Recognition of a RelE endonuclease by a nanobody

The target was RelE from Pseudonocardiaceae, the mRNA-degrading endonuclease of a RelBE toxin-antitoxin system. Its surface posed a mixed chemical problem. Helices presented greasy side chains among acidic and basic ones, while a neighboring strand offered backbone groups for hydrogen bonding. A binder had to cover the nonpolar patches without stranding polar groups away from water. Complexes of target and binder were modeled, and both their structures and the binding outcomes drawn from them were predictions, not measurements.

Target sequence: MTKLNHDASPSAYGVRMSEQAEKGLKQLRPERLADTAMSFIWNDLPSDPTEYGDYGRKLHGALTGKYSAKRKKFRIVYRITSNPDMIEILEIHPR

Starting nanobody: DVQLVESGGGLVQPGGSLRLSCAASESSFSKYMMAWYRQGPGEQRELVAVILTRGLQFYADSVKGRFTISRDNAKNMVYLLMSNLRPEDTAVYYCNRGRFQPWGQGTQVTVSS

A model of the two together, with the target as the first chain:
Amino acid sequence: MTKLNHDASPSAYGVRMSEQAEKGLKQLRPERLADTAMSFIWNDLPSDPTEYGDYGRKLHGALTGKYSAKRKKFRIVYRITSNPDMIEILEIHPR
Amino acid sequence: DVQLVESGGGLVQPGGSLRLSCAASESSFSKYMMAWYRQGPGEQRELVAVILTRGLQFYADSVKGRFTISRDNAKNMVYLLMSNLRPEDTAVYYCNRGRFQPWGQGTQVTVSS
């Protein structure tokens, strides 16, 4: 199956955040970086959170079943569930 | 099967205030991040504010210092208190738990003299 254009029919993913991820978000410095991370999580990642999108990479080994997305100043670890389609942000760390 | 109903919009003069409400029909509401969006005439929907399940808040630069998002998990409610309103705040306002989730009908806010 060929990968579809992001404009054509994006998957409908809701977003939630673990307590650990919320702590990581609050600890990002400078504080404006938390705004940047929140914007990425809410506006960008849900268009295609899988390894076929622009951002996500599957993780392996002990982290099998999880994904990572790396940005210039931070990275996130998350998982994707279905029924309903959700992204759960598990960890947020500085880079 | 979640239903979100926005209310509280209306016509207000510049400098005025309004409180918008978002009611959820589902008790699992408290486990979701919630957001307010708005869409002005001829514009794309834009994110206005986000509130995390534990109360941490984020705002678009255009509304920082003027708008306050809050939630009452016991009542399955999210609110947007809008102060010092400007004509450019005129839009249909929507609450949602994900950008690509189904949208409600929204509530119209019109700021005009």

Numbering ran sequentially along each chain rather than by an antibody scheme, and residues are the nanobody's unless marked as the target's. At the start, M33 and A35 of CDR1, V50 of CDR2, and framework Y37 and L47 surrounded target W42. The rest of CDR2 lay along target E19, E22, K26 and M38. Each variant was compared with the template, the best design up to that point.

1. Substituting A to T at position 35 and T to L at position 53 was predicted to stabilize the complex. T35 touched target W42, as alanine had. In CDR2, L53 gave up threonine's hydrogen bond to target E22 but rested against target E19, and the pose shifted so that the backbone of L53, G55 and L56 bonded to that E22. These bonds may have repaid the loss, though neither substitution was tested alone. The variant became the template.

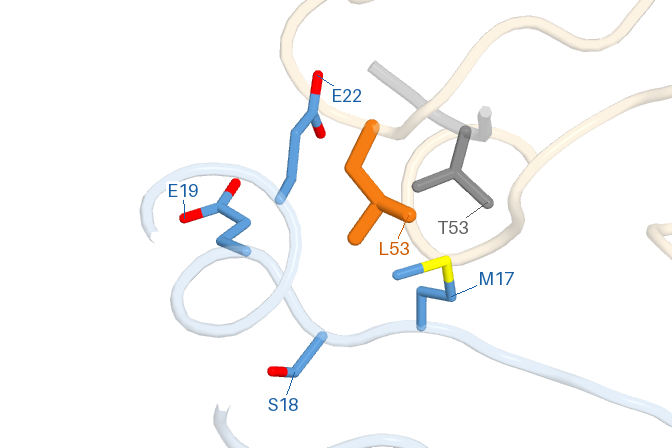
T to L at position 53 near target E19 and E22, with the old side chain gray, the new one orange and target residues blue. Here and below, any dashes link polar atoms that lie close in one sampled model; only those that persist from model to model count as bonds in the text.

2. For M to D at position 33 with R to L at position 97, the predicted effect was positive. Methionine had lain against target R16, M17 and W42. Aspartate kept the latter two and hydrogen-bonded to the target M17 backbone, despite the like charge of target E22 nearby. Position 97, in CDR3, made no steady contact before or after. In the shifted pose, Y37 bonded to the backbone of target W42 and R54 formed a salt bridge with target E22. Both substitutions were carried forward.

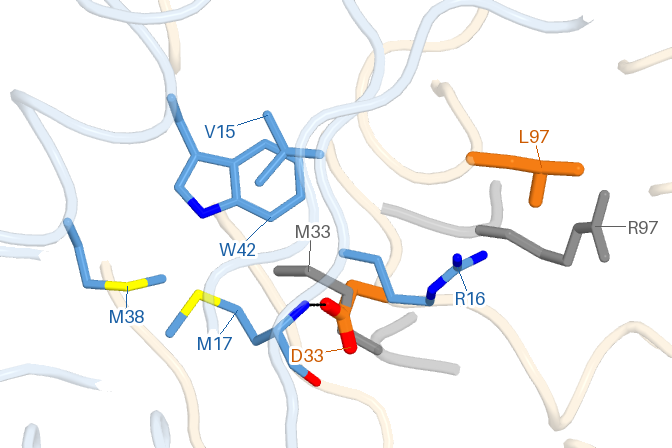
M to D at position 33 and R to L at position 97, with target V15, R16, M17 and W42.

3. Reverting D to M at position 33, together with R to K at position 99, was predicted to destabilize the complex. Methionine regained target R16 but could not make the hydrogen bond to target M17. In CDR3, K99 preserved arginine's bond to the target W42 backbone while losing touch with target P46. The pose moved, and the bridge from R54 to target E22 broke. Either substitution could have been responsible, and neither was kept.

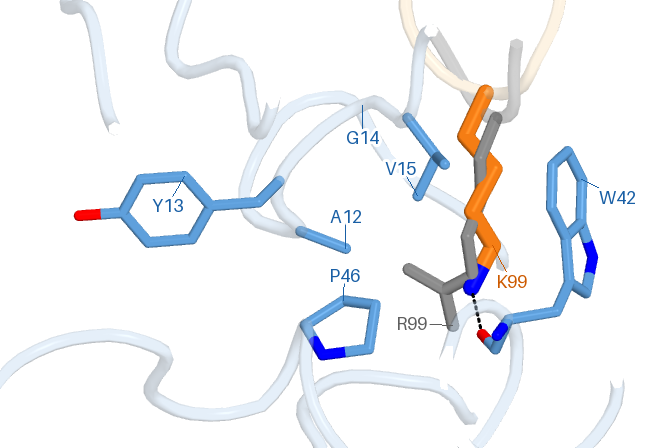
R to K at position 99, with target Y13, W42 and P46.

4. On its own, D to S at position 33 had a strongly negative predicted effect. Serine only grazed target M17 and E22 and lacked aspartate's bond to the target backbone. As the pose shifted, Y37 lost its hydrogen bond and R54 its bridge to target E22. Relieving the repulsion between two acids apparently counted for less than holding the target strand.

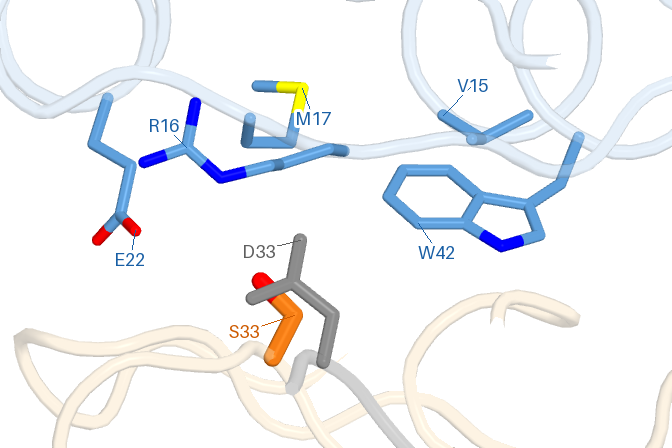
D to S at position 33, with target M17, E22 and W42.

5. The predicted effect of V to L at position 50 and F to N at position 58, both in CDR2, was negative. L50 met the same target residues as valine, M38 and W42. The F58 ring had spread over target L25, A34, D35 and M38, whereas asparagine retained only the M38 contact and a hydrogen bond to that D35. One polar bond may have been poor payment for broad nonpolar cover, although crowding by leucine was also possible. The template stood.

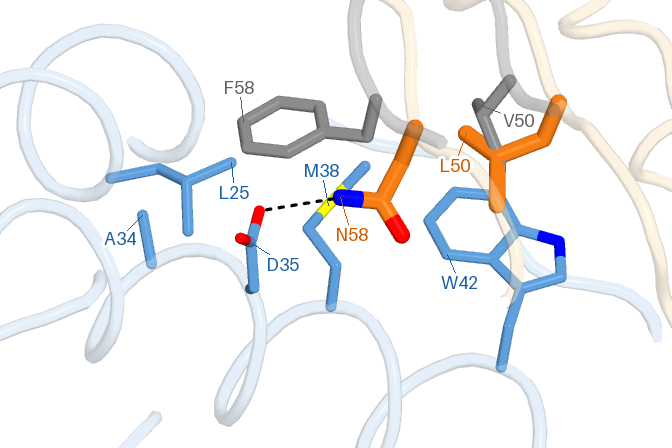
V to L at position 50 and F to N at position 58, with target L25, D35, M38 and W42.

6. Combining R to A at position 54 with G to K at position 98 was predicted to destabilize the complex greatly. R54 had bridged both target E19 and E22, and alanine scarcely reached the latter. G98 had made a backbone-to-backbone hydrogen bond with target V15, while lysine merely brushed target P84 and M86. Two separate polar attachments vanished and the pose shifted, so the cost could not be divided between them.

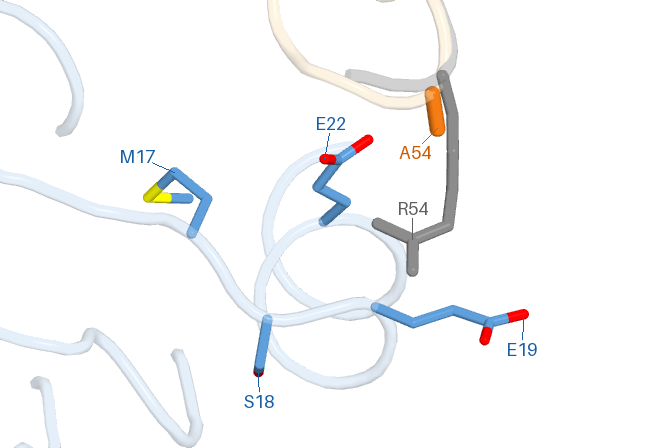
R to A at position 54, with target E19 and E22.

7. A single substitution, D to N at position 33, gave a large negative predicted effect. Asparagine has nearly the shape of aspartate, yet it touched only target W42 and lost the bond to target M17. R99 also came away from target W42 and P46. The site therefore seemed to need the carboxylate itself, a stronger acceptor for a backbone NH than a neutral amide.

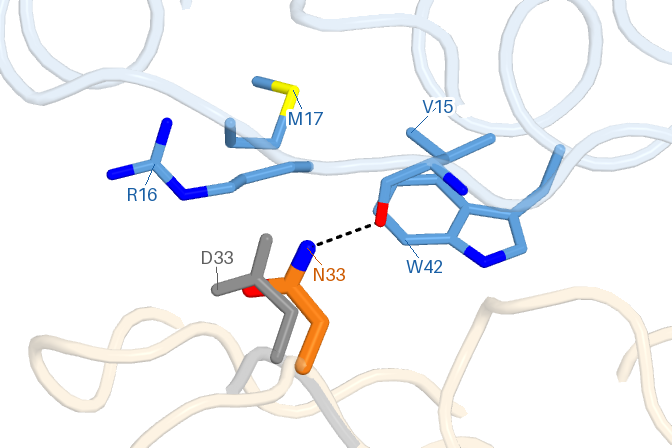
D to N at position 33, with target R16, M17 and W42.

8. Changing F to R at position 100, in CDR3, was predicted to stabilize the complex. Both side chains lay against target M86, and nothing else changed among the contacts, which thus left the gain unexplained. Arginine may simply have suited a partly exposed position better than an aromatic ring. R100 entered the template.

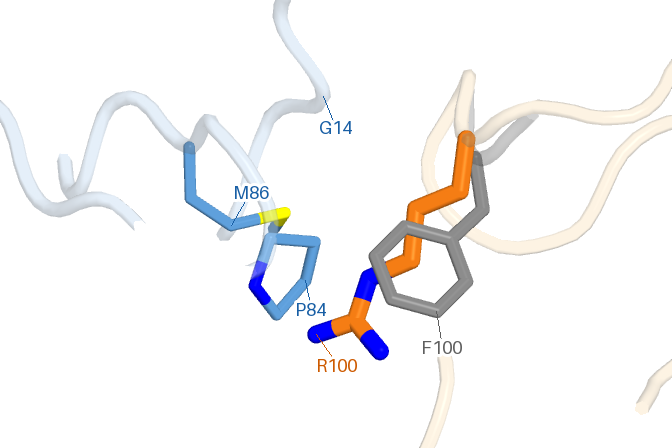
F to R at position 100, with target G14, P84 and M86.

9. With M to F at position 34, in CDR1, the predicted effect was positive. Neither residue steadily touched the target, so the ring probably acted through the nanobody's own packing. The backbone bond to target V15 passed from G98 to L97, and R99 added one to target Y13, extending the pairing of CDR3 with the target chain. F58 traded target L25 and A34 for S39. This variant became the template.

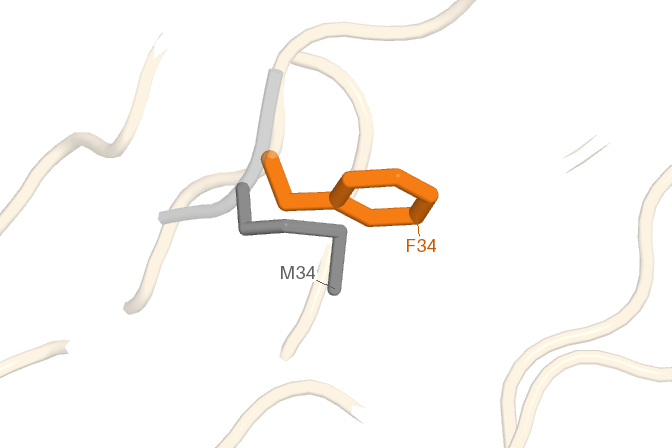
M to F at position 34, with no target residue close enough to be drawn.

10. Together, Y to F at position 32 and T to I at position 35 were predicted to be strongly destabilizing. Tyrosine had just reached target R16, and phenylalanine made no steady contact. I35 still met target W42, but the pose shifted, breaking hydrogen bonds from Y37 to target W42, L47 to target N43 and L97 to target V15. Extra bulk beside the tryptophan was a plausible cause, though the missing tyrosine hydroxyl could also have mattered.

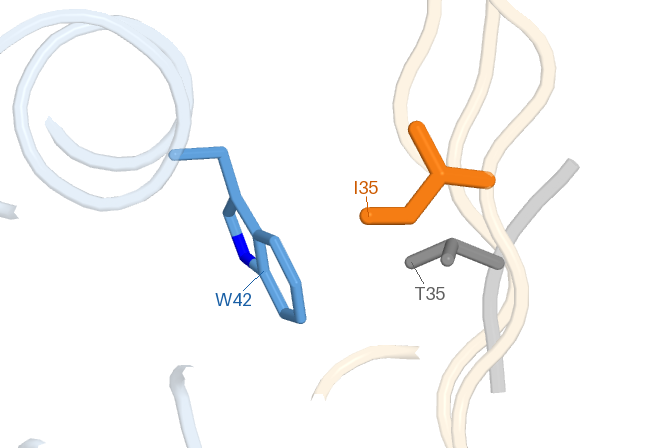
T to I at position 35, with target W42.

11. Returning T to A at position 35 while substituting L to R at position 53 was predicted to stabilize the complex. Alanine maintained the contact with target W42. L53 by now had no steady partner, whereas arginine lay along target R16 and hydrogen-bonded to the target M17 backbone. Arginines can stack despite their like charges, which may have made this approach tolerable. New contacts also joined the K31 backbone to target R16, L52 to target W42 and R99 to target N43. The pair was carried forward.

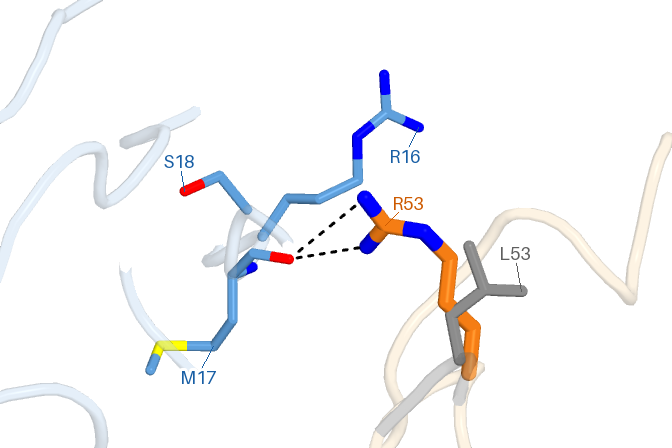
L to R at position 53, with target R16, M17 and S18.

12. The predicted effect of R to L at position 54 with L to A at position 97 was strongly negative. Leucine still covered target E19 and E22, and its backbone bonded to the latter, but both salt bridges were gone. A97 no longer paired with target V15, and the pose shifted. Nonpolar contact appeared a poor replacement for charge pairing, although the CDR3 substitution may have shared the cost.

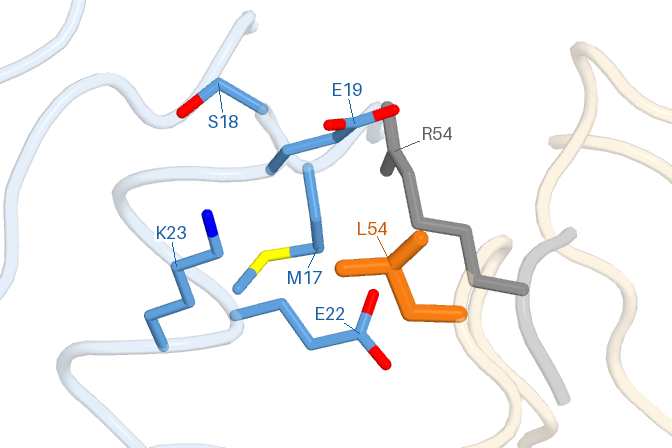
R to L at position 54, with target E19, E22 and K23.

13. Pairing R to L at position 54 with R to N at position 100 was predicted to cause a large destabilization. L54 touched target E19 but bridged neither glutamate. R100 had rested on target Y13 and P84, and asparagine only skimmed that region. R53 also lost its stacking on target R16. Every variant lacking R54 had fared badly, which implicated its charge, though each carried a second substitution.

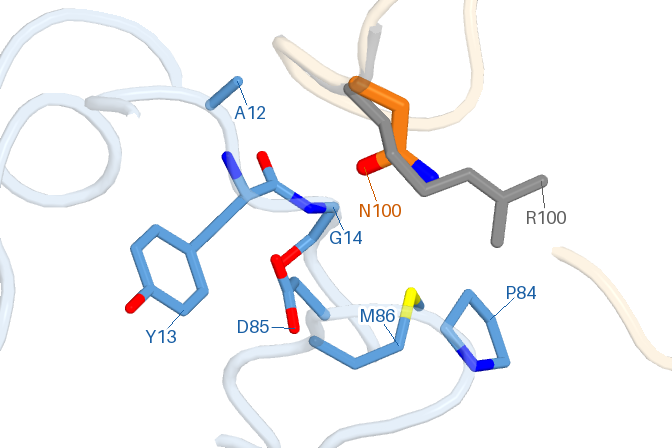
R to N at position 100, with target Y13, P84, D85 and M86.

14. Retested in the current template, D to S at position 33 was predicted to destabilize the complex severely. Serine stayed against target W42 but did not bond to target M17, and both K31 and R53 lost hold of target R16. The aspartate thus seemed to organize its neighbors as well, perhaps partly by offsetting the positive charge gathered there.

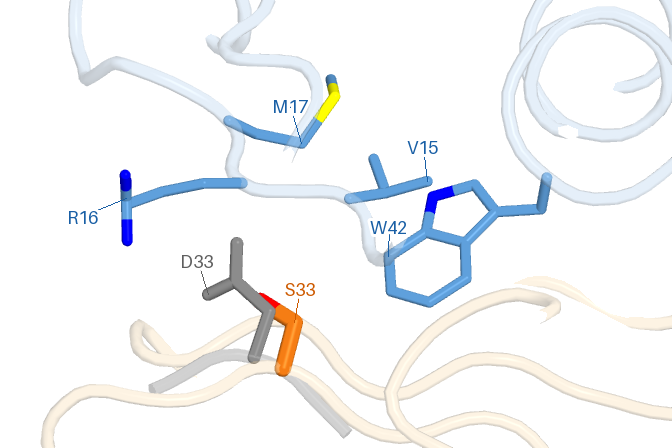
D to S at position 33, with target R16, M17 and W42.

15. For D to M at position 33 with L to G at position 52, the predicted effect was sharply negative. The variant could not be placed on the target with confidence, so its contacts were unknown. In the template, D33 had bonded to target M17, and L52 had nestled among target M17, E22 and W42. Glycine would presumably have left a cavity there, compounding the loss of the carboxylate.

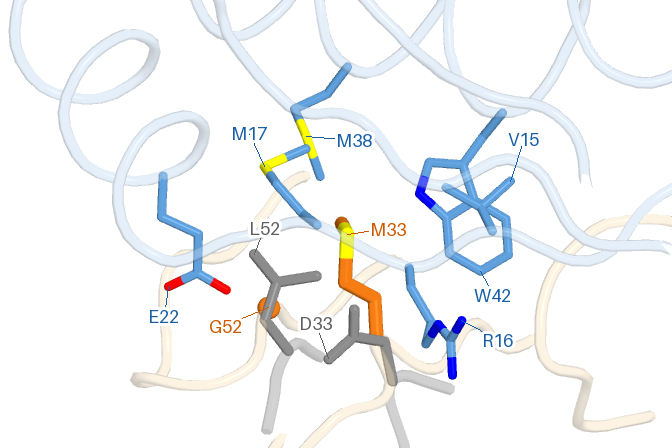
D to M at position 33 and L to G at position 52, with target M17, E22, M38 and W42.

16. Substituting Y to E at position 32 had a large negative predicted effect. Neither side chain made steady contact, so the cause was probably indirect. L97 and R99 lost their backbone bonds to target V15 and Y13, with G98 resuming the former, and L52 left target W42. Tyrosine may have supported the loop arrangement in a way that glutamate could not.

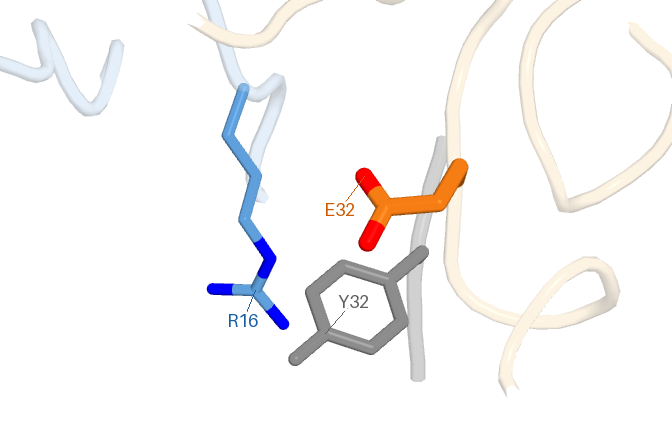
Y to E at position 32, with target R16.

17. The substitution A to F at position 35 was predicted to destabilize the complex greatly. Alanine's methyl group had sat directly against target W42, and with phenylalanine no reliable binding geometry emerged. The ring probably claimed space that the tryptophan needed. This agreed with alanine and threonine being accommodated here while the isoleucine variant fared poorly.

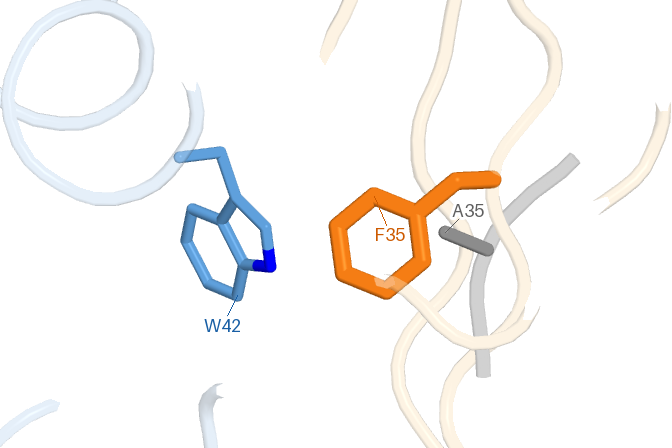
A to F at position 35, with target W42.

18. For R to T at position 100, the predicted effect was essentially neutral. Threonine kept the contact with target Y13 but not P84, and contacts of L47 and R99 with target N43, and of L52 with target W42, lapsed without evident cost. A positive charge therefore seemed unnecessary at this position. The template retained R100.

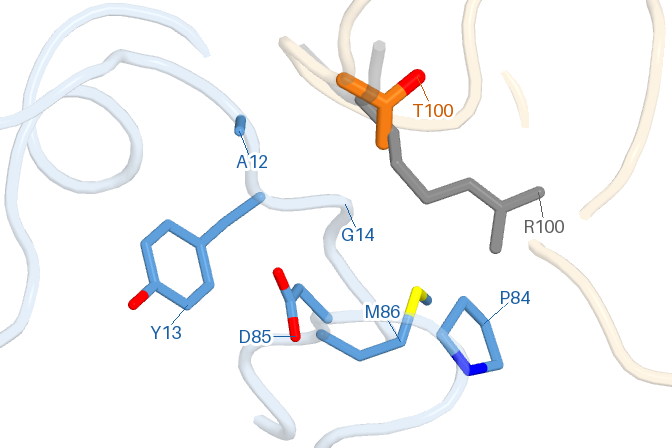
R to T at position 100, with target Y13, P84 and M86.

The best design overall was variant 11, which differed from the start by D33, F34, R53, L97 and R100. It was predicted to form a far more stable complex than the starting nanobody, and its interface was modeled with confidence.

Final nanobody: DVQLVESGGGLVQPGGSLRLSCAASESSFSKYDFAWYRQGPGEQRELVAVILRRGLQFYADSVKGRFTISRDNAKNMVYLLMSNLRPEDTAVYYCNLGRRQPWGQGTQVTVSS

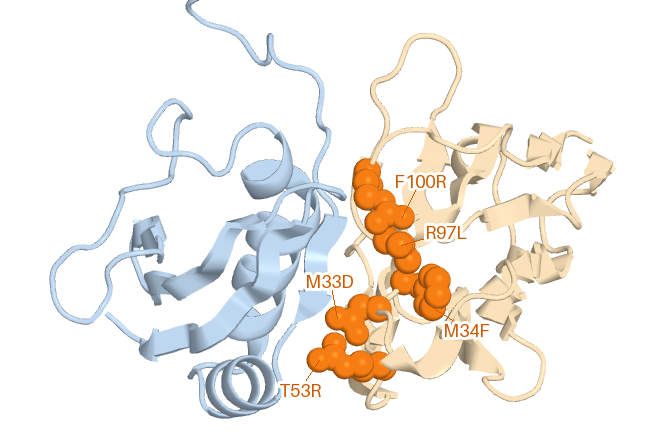
The whole final complex, with the target pale blue, the nanobody pale orange and side chains that differ from the start as orange spheres.

The predictions favored a binder that left room for target W42, with a small residue at position 35 and nonpolar L47, V50 and L52 around it, while F58 covered target M38. They favored hydrogen bonds to the target backbone, above all from aspartate at position 33 to target M17, supported by R53 and by the CDR3 backbone pairing with target Y13 and V15. Arginine at position 54 suited target E19 and E22, although its role, like those of positions 50, 52, 53 and 58, was never isolated. Away from direct contact, F34 and Y32 were preferred, and position 100 accepted arginine or threonine. The predictions argued against bulk at position 35, an uncharged replacement for D33 or R54, and glutamate at position 32.